The target was an ACT domain-containing protein from Eubacteriales.

Target sequence: MKQLSVFMENREGRLEEVLAVLKNNKVNIASLSLADTNEFGILRMLVNKPEAAYDALKRNGFSSRLTDVLAVKLSHRVGMLQELLEAICEVHINIEYMYALSTGGDDASMVLKTSNLEATEKTLRDKGVEIITPEEIGLDFD

Starting minibinder sequence: SPEPPLPQDAIELLEHMREEVAKGKISENAIRVFRAAIRSYEKAGETKVAEYLRRELRRFLSQ

The two are predicted to dock like this:
Amino acid sequence: MKQLSVFMENREGRLEEVLAVLKNNKVNIASLSLADTNEFGILRMLVNKPEAAYDALKRNGFSSRLTDVLAVKLSHRVGMLQELLEAICEVHINIEYMYALSTGGDDASMVLKTSNLEATEKTLRDKGVEIITPEEIGLDFD
Amino acid sequence: SPEPPLPQDAIELLEHMREEVAKGKISENAIRVFRAAIRSYEKAGETKVAEYLRRELRRFLSQ
Repeated sequence: MKQLSVFMENREGRLEEVLAVLKNNKVNIASLSLADTNEFGILRMLVNKPEAAYDALKRNGFSSRLTDVLAVKLSHRVGMLQELLEAICEVHINIEYMYALSTGGDDASMVLKTSNLEATEKTLRDKGVEIITPEEIGLDFD
Repeated sequence: SPEPPLPQDAIELLEHMREEVAKGKISENAIRVFRAAIRSYEKAGETKVAEYLRRELRRFLSQ
């Protein structure tokens, strides 16, 4: 699925501006992760209209990218996240980042970006991990 | 190889900037964010990362 990344200087007021652009363009946010420093940050989001959000942000002078990511469901089983990370590491795939995804259910879900998404998906499917579609999280992209 | 080990955020910012250069248009916002990243890495003591990003920015802006 597509992730929207926004590159921002200084946290003061910039996040609010981005959220206002998305709201004014009727873009829903299913997940949000802010990786920032004192001087700059990257806002990572899953949204229901990734192309429209990208275009709206561009029109408003923001720097952004659309990136392919995996969304995976974690069962309530103890140690499920550890098993997932071990499986990925066993095939020498680097996990670039991950963040929580709210699905509205009781199950935990994660967004993953790795050095090889295709191989990651195969490895996780072989381990019986459920790959989440946009429809399952209320992100219908048509 | 000339590229030092880079934090993931620096890698993503470089990729974004390279895409902007390929399109022939670098926004003022992208330049400001890139300079802010350089300052952040300097403050964190990541001198080699900051120096590399400065060289890359000069290269991008000379296009």

All structures and outcomes below were predicted computationally rather than measured, and real binding may differ.

## Step 1: Val33 to Trp

Val33, in the binder's second helix, lay against target Phe7, Met8 and Phe40 and was changed to Trp. Predicted binding of this variant showed a loss relative to the parent, here the starting design. The variant could not be placed reliably on the target, perhaps because the indole ring needed more room than the two target phenylalanines allowed. Val33 was retained.

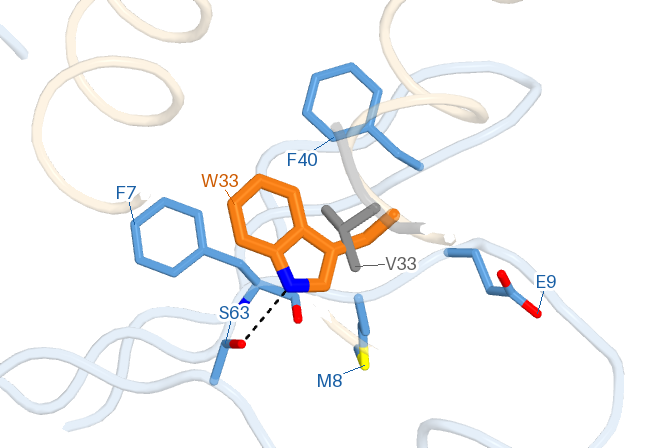
Val33 to Trp, with the old side chain in gray, the new one in orange, and target Phe7, Met8, Glu9, Phe40 and Ser63 in blue. Only one of the repeated predictions is pictured each time, with dashes for its possible hydrogen bonds; the text counts only contacts that most of the models share.

## Step 2: Val33 to Lys

The same binder valine, in contact with target Phe7, Met8 and Phe40, was changed to Lys. This variant was predicted to be a far weaker binder than the parent and was discarded. No dependable binding arrangement emerged. A charged amine pressed against this nonpolar patch would probably lose its surrounding water with little compensation.

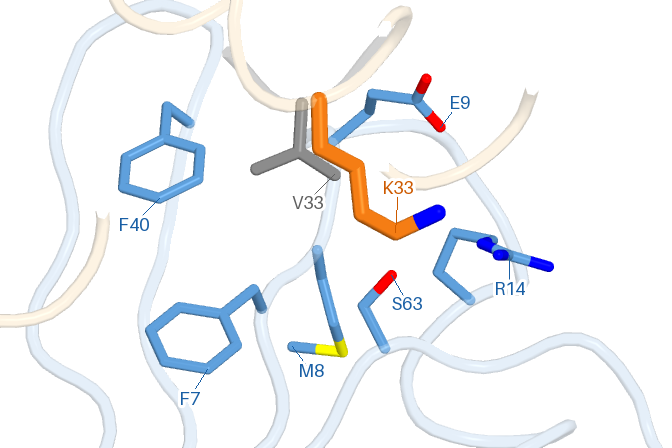
Val33 to Lys, shown with target Phe7, Met8 and Phe40.

## Step 3: Ala37 to Ile

Binder Ala37, one turn further along the second helix, touched target Phe40 and was changed to Ile. Computed binding went down, and Ala37 was kept. Ile37 still met target Phe40, but binder Asn29 exchanged its hydrogen bond to target Arg14 for one to the Gly61 backbone, and binder His16 no longer packed against target Ser63. The larger, branched side chain may have shifted how the helices sat on the target.

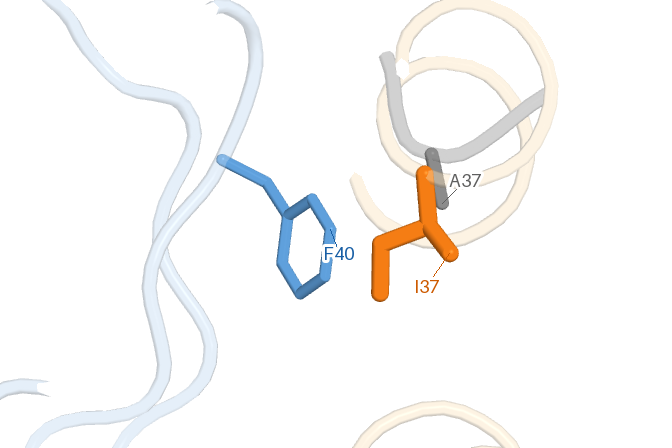
Ala37 to Ile beside target Phe40.

## Step 4: Leu13 to Lys

Leu13, in the binder's first helix, rested on target Phe7 and was changed to Lys. When binding was modelled, the result was a large loss relative to the parent, with no well-defined complex. Leucine probably helped binder Val33 cover the target's Phe7 ring, a role poorly suited to a charged side chain. The parent was unchanged.

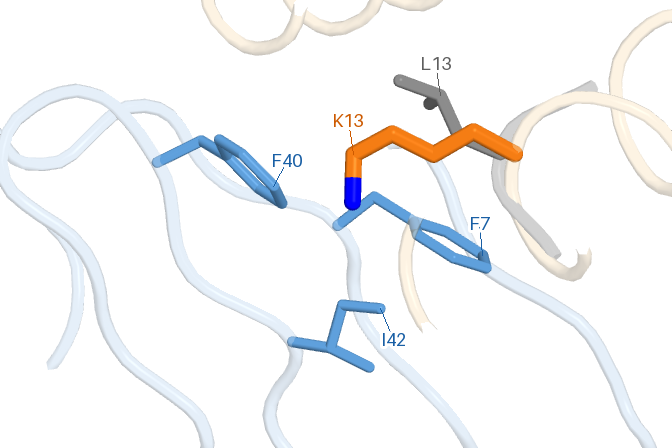
Leu13 to Lys, shown with target Phe7, Phe40 and Ile42.

## Step 5: Tyr41 to Ile

Binder Tyr41, in the second helix, leaned against target Phe40 and was changed to Ile. The variant was a weaker predicted binder than the parent and was set aside. Ile41 made no consistent target contact. Binder His16 also lost its hydrogen bond to target Ser63, while binder Asn29 gained one to the target's Gly61 backbone. Isoleucine was probably too short to replace the contact between the aromatic rings.

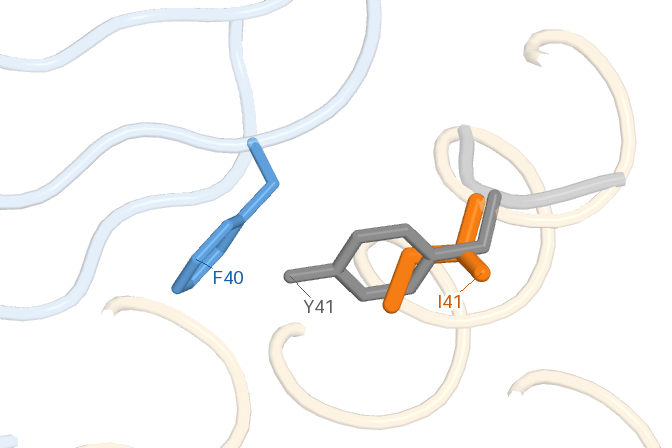
Tyr41 to Ile, shown with target Phe40.

## Step 6: Val33 to His

Binder Val33, seated among target Phe7, Met8 and Phe40, was changed to His. Expected binding fell sharply, and valine was retained. The binder's position on the target became uncertain. Histidine is both larger and more polar than valine, so it may have combined the drawbacks proposed for Trp and Lys.

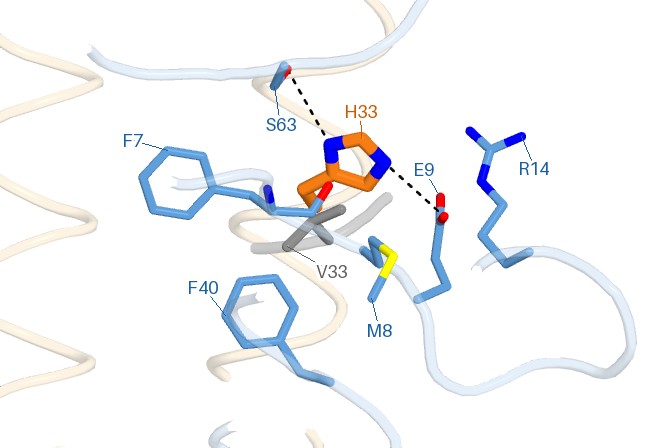
Val33 to His, with target Phe7, Met8 and Phe40 in view.

## Step 7: Arg32 to Lys

Arg32, in the binder's second helix, was changed to Lys. The arginine had packed against target Glu9 and formed a salt bridge with it, close to the like charge of target Arg14. The binding prediction showed approximate parity with the parent, which was kept. Lys32 only grazed target Glu9, and binder Glu12 gained contact with target Tyr97. Relief of the repulsion may have offset the lost salt bridge.

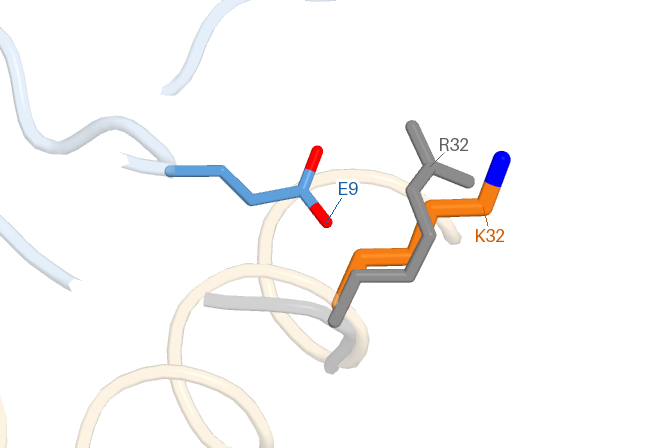
Arg32 to Lys beside target Glu9.

## Step 8: Val33 to Asp

Binder Val33, which contacted target Phe7, Met8 and Phe40, was changed to Asp. The variant was computed to be a much weaker binder than the parent and was dropped. It had no trustworthy bound geometry. Because aspartate is close to valine in size, bulk alone was unlikely to explain the results here. Asp, Lys and His all cost more than Trp, suggesting that nonpolar character mattered most and fit came second.

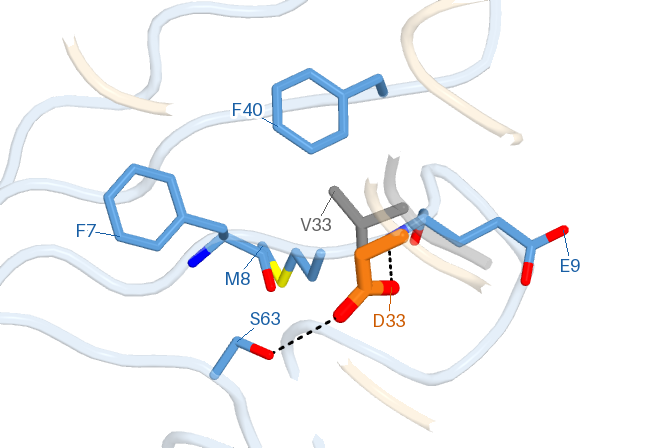
Val33 to Asp, shown with target Phe7, Met8, Glu9 and Phe40.

## Step 9: Arg32 to His

Binder Arg32, paired with target Glu9 and near target Arg14, was changed to His. Predicted binding stayed about where it was, and Arg32 remained in the parent. Like lysine, histidine made only marginal contact with target Glu9. Together, these variants suggested that the salt bridge gave little net benefit so close to a positive charge on the target.

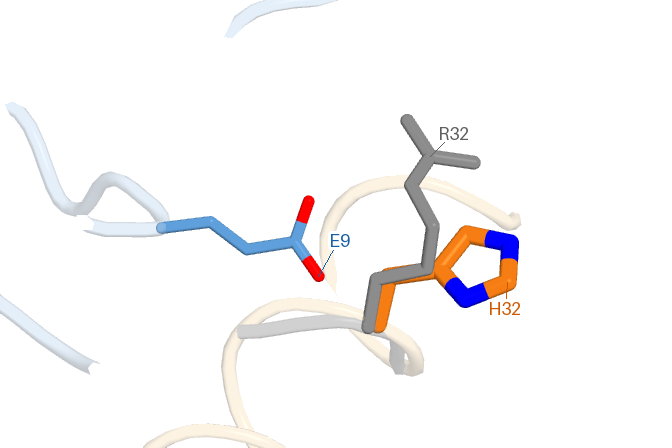
Arg32 to His beside target Glu9.

## Step 10: Asp9 to Met

Asp9, early in the binder's first helix, touched target Ile42 and formed a salt bridge with target Arg44. It was changed to Met. Modelled binding showed a gain over the parent, and this variant became the new parent.

Met9 gave up the salt bridge but lay across target Ala35, Asp36, Thr37, Phe40, Gly41 and Ile42, on two strands and the loop joining them. Binder Ser40 gained a hydrogen bond to the target's Glu39 backbone. Binder Glu15 now packed against target Arg65, whereas binder His16 lost that contact and its hydrogen bond to target Ser63. Binder Glu12 also no longer sat near the like charge of target Glu96. Broad coverage by a flexible, nonpolar side chain probably outweighed the lost charge pair.

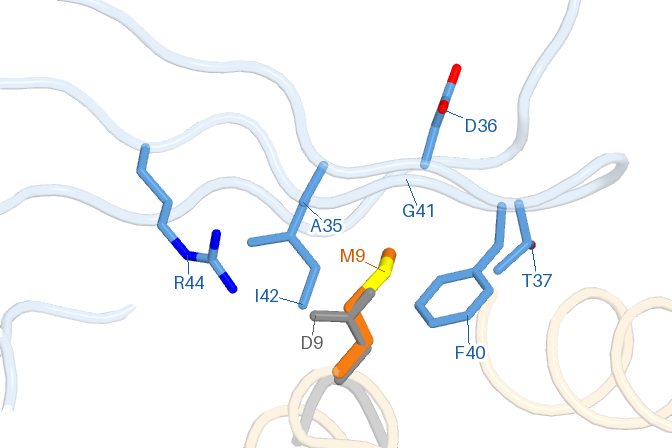
Asp9 to Met, shown with target Ala35, Asp36, Thr37, Phe40, Gly41, Ile42 and Arg44.

## Step 11: Met9 to Trp

The binder's new Met9, which covered target Ala35 to Thr37 and Phe40 to Ile42, was changed to Trp. This variant was expected to bind far more weakly than the parent, so Met9 was kept. No reliable complex was obtained. Hydrophobicity alone appeared insufficient, as a broad, rigid ring probably could not follow the surface as methionine did.

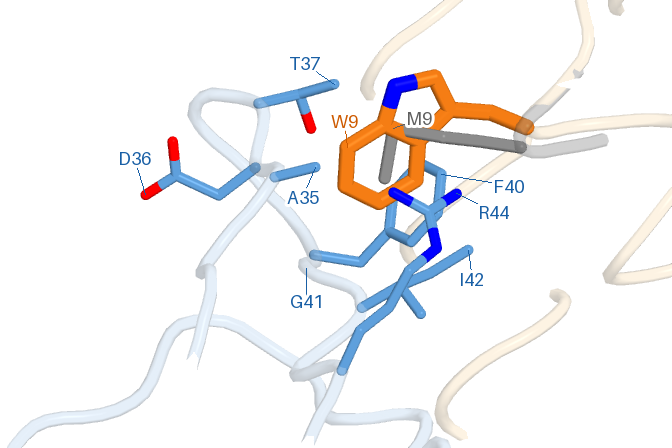
Met9 to Trp, with target Ala35, Thr37, Phe40 and Ile42 in view.

## Step 12: Met9 to Ile

Binder Met9, lying on the same target strands and loop, was changed to Ile. Predicted binding went down, and methionine was again retained. Ile9 reached target Phe40 and Ile42 but not Ala35, Asp36, Thr37 or Gly41. Among other shifts, binder Ser40 lost its hydrogen bond to the target's Glu39 backbone, and binder Asn29 lost its bond to target Arg14. With the Trp result, this pointed to a need for a long but slender side chain.

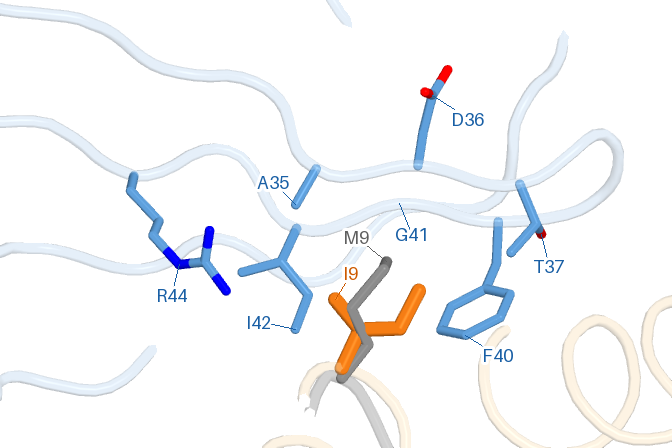
Met9 to Ile, shown with target Ala35, Asp36, Thr37, Phe40, Gly41 and Ile42.

## Step 13: Tyr41 to Leu

Binder Tyr41, still resting against target Phe40, was changed to Leu. The computed result was a loss of binding relative to the parent, and the change was not adopted. Leu41 had no lasting contact with the target, and the hydrogen bond from binder Ser40 to the target's Glu39 backbone disappeared. Neither Leu nor Ile held on to target Phe40, suggesting that tyrosine's reach or flat ring was important.

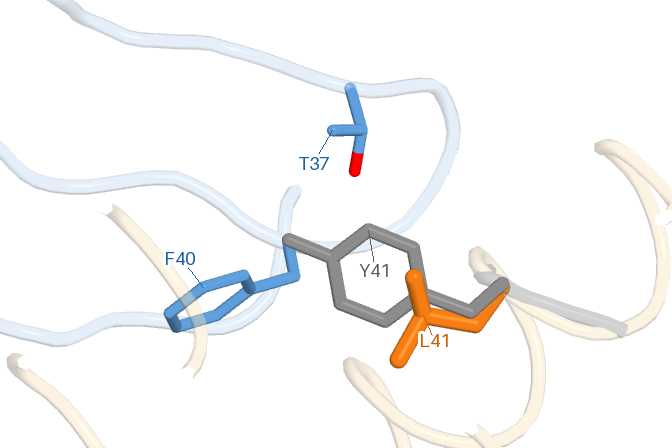
Tyr41 to Leu, shown with target Thr37 and Phe40.

## Step 14: Gln8 to Tyr

Gln8, near the start of the binder's first helix, was changed to Tyr. It had hydrogen-bonded to target Glu96 and lain against both Glu96 and Tyr97. The variant was modelled as a weaker binder than the parent, and Gln8 stayed. Tyr8 still touched target Glu96, but bonded to Asn94 instead and left Tyr97. Binder Lys23 came near the like charge of target Lys58, and binder Ser40 lost its bond to the target's Glu39 backbone. Accommodating the ring may have displaced the binder enough to outweigh the new hydrogen bond.

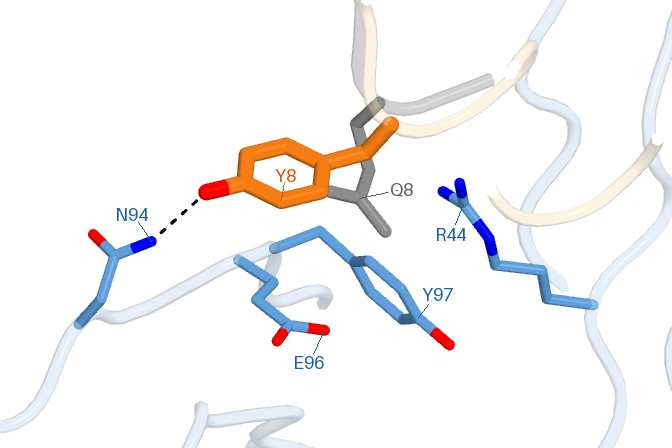
Gln8 to Tyr, shown with target Arg44, Asn94, Glu96 and Tyr97.

## Step 15: Lys25 to Gln

Lys25, in the loop between the binder's first two helices, sat near the positive charge of target Lys58 and was changed to Gln. Expected binding held roughly steady, and the parent was kept. Gln25 replaced the like-charge pairing with a hydrogen bond to target Lys58. The contacts did not explain why this brought no gain, although water often weakens such interactions at the edge of an interface.

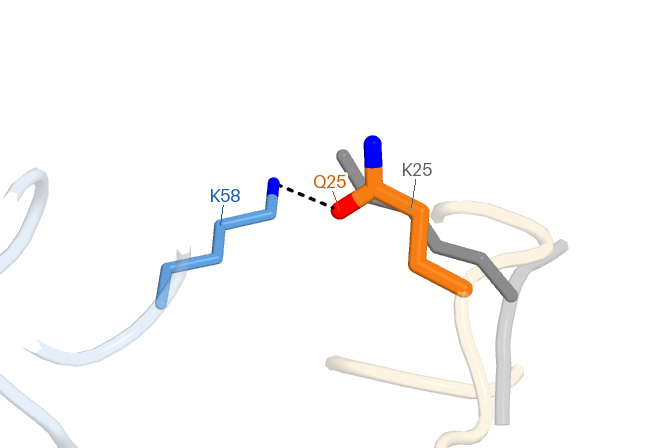
Lys25 to Gln beside target Lys58.

## Step 16: Glu12 to Trp

Binder Glu12, in the first helix, lay against target Phe7 and Ile42 and formed a salt bridge with target Arg44. It was changed to Trp. The prediction was a large loss of binding relative to the parent, and Glu12 was retained. The variant's placement on the target was unresolved. Tryptophan removed the remaining salt bridge to target Arg44 and may also have crowded the site, but this one variant could not separate the two effects.

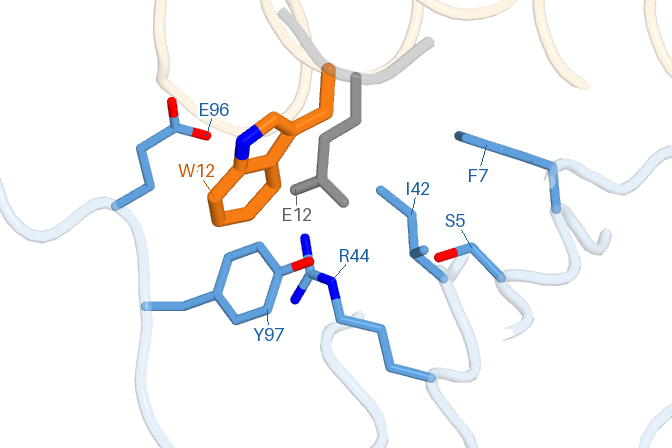
Glu12 to Trp, shown with target Phe7, Ile42, Arg44 and Tyr97.

## Step 17: Asn29 to Pro

Asn29, at the beginning of the binder's second helix, hydrogen-bonded to target Arg14 and Ser63 and touched Gly61. It was changed to Pro. This variant was predicted to be a stronger binder than the parent and replaced it, carrying Met9 forward.

Pro29 lacked those hydrogen bonds and rested on target Gly61 and Phe62. Binder His16 regained its hydrogen bond to target Ser63 and moved its packing to Ser64 and Arg65, while binder Glu12 and Glu15 stopped packing against target Phe7 and Arg65, respectively. Proline is well tolerated in the first turn of a helix, and it may have stiffened this end while presenting a compact nonpolar face to the target loop.

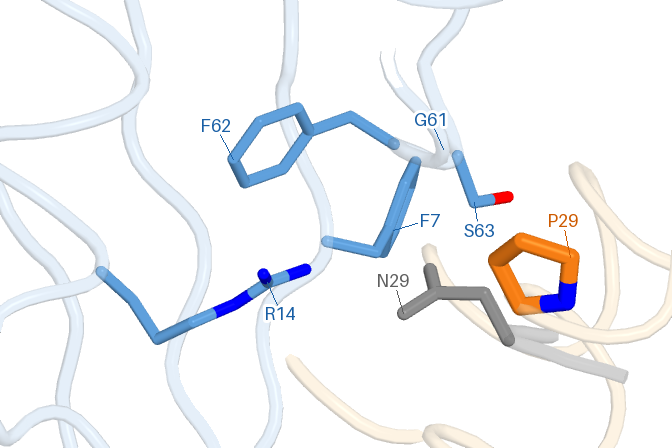
Asn29 to Pro, shown with target Arg14, Gly61, Phe62 and Ser63.

## Step 18: Glu19 to Asp

Binder Glu19, late in the first helix, lay alongside target Arg65 in a salt bridge and was changed to Asp. Computed binding was essentially unchanged, and Glu19 was kept. Asp19 preserved both the packing and the salt bridge, probably because the flexible arginine could accommodate a shorter acidic partner.

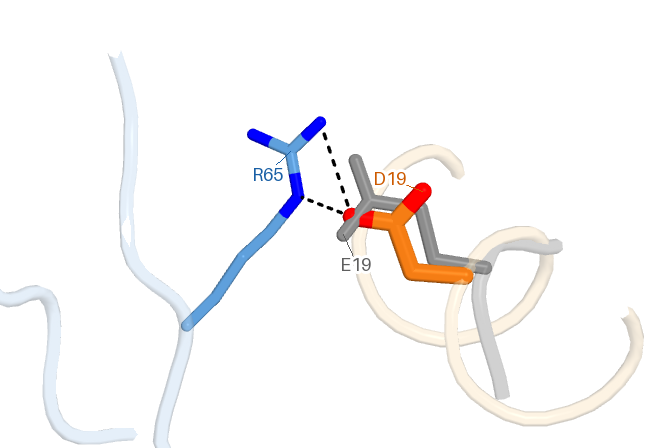
Glu19 to Asp beside target Arg65.

## Step 19: Ala44 to Glu

Ala44, at the far end of the binder's second helix, had no consistent target contact and was changed to Glu. Modelled binding was about level with that of the parent, and the change was not carried forward. Glu44 only brushed target Thr37, suggesting that it lay too far out to contribute much.

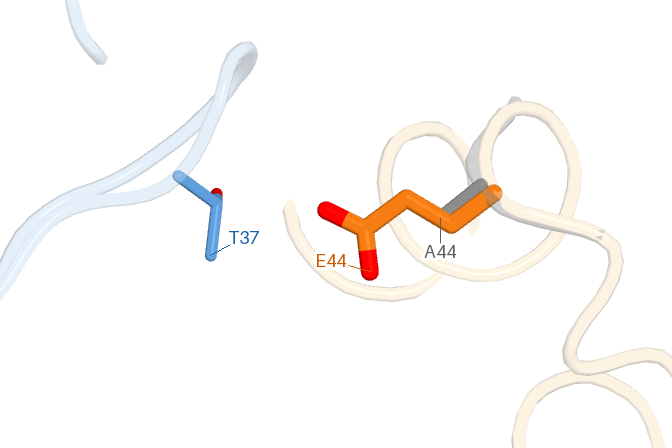
Ala44 to Glu, shown with target Thr37.

## Final design and target preferences

The best design combined Asp9 to Met with Asn29 to Pro. It had a well-defined modelled interface and was predicted to bind far better than the starting design.

Final sequence: SPEPPLPQMAIELLEHMREEVAKGKISEPAIRVFRAAIRSYEKAGETKVAEYLRRELRRFLSQ

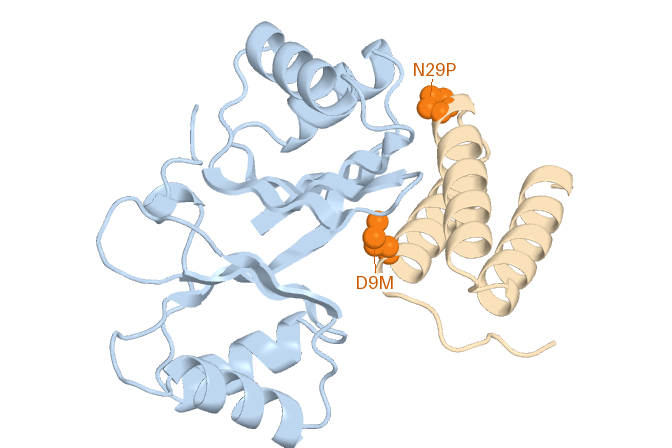
The whole final complex, with the target in pale blue, the binder in pale orange, and the changed side chains, Met9 and Pro29, as orange spheres.

The predictions favored a binder that covered target Phe7, Phe40 and Ile42 with closely fitted, largely nonpolar side chains. On the binder, this meant a long, flexible Met at position 9, Leu at 13, a compact Val at 33, a small Ala at 37 and an aromatic Tyr at 41. Around this core, they favored binder Pro29 against target Gly61 and Phe62, binder Glu12 paired with target Arg44, and binder Gln8 beside target Glu96 and Tyr97. Either acidic residue served at binder position 19 opposite target Arg65, and the changes tried at binder positions 25, 32 and 44 made little difference.

The predictions argued most strongly against charged or polar side chains at binder position 33, Lys at 13, and Trp at 9 or 12. They also disfavored added bulk at 8, 33 and 37, and shorter, branched replacements at 9 and 41. Overall, they rewarded well-fitted nonpolar contact even where it replaced a salt bridge or hydrogen bonds.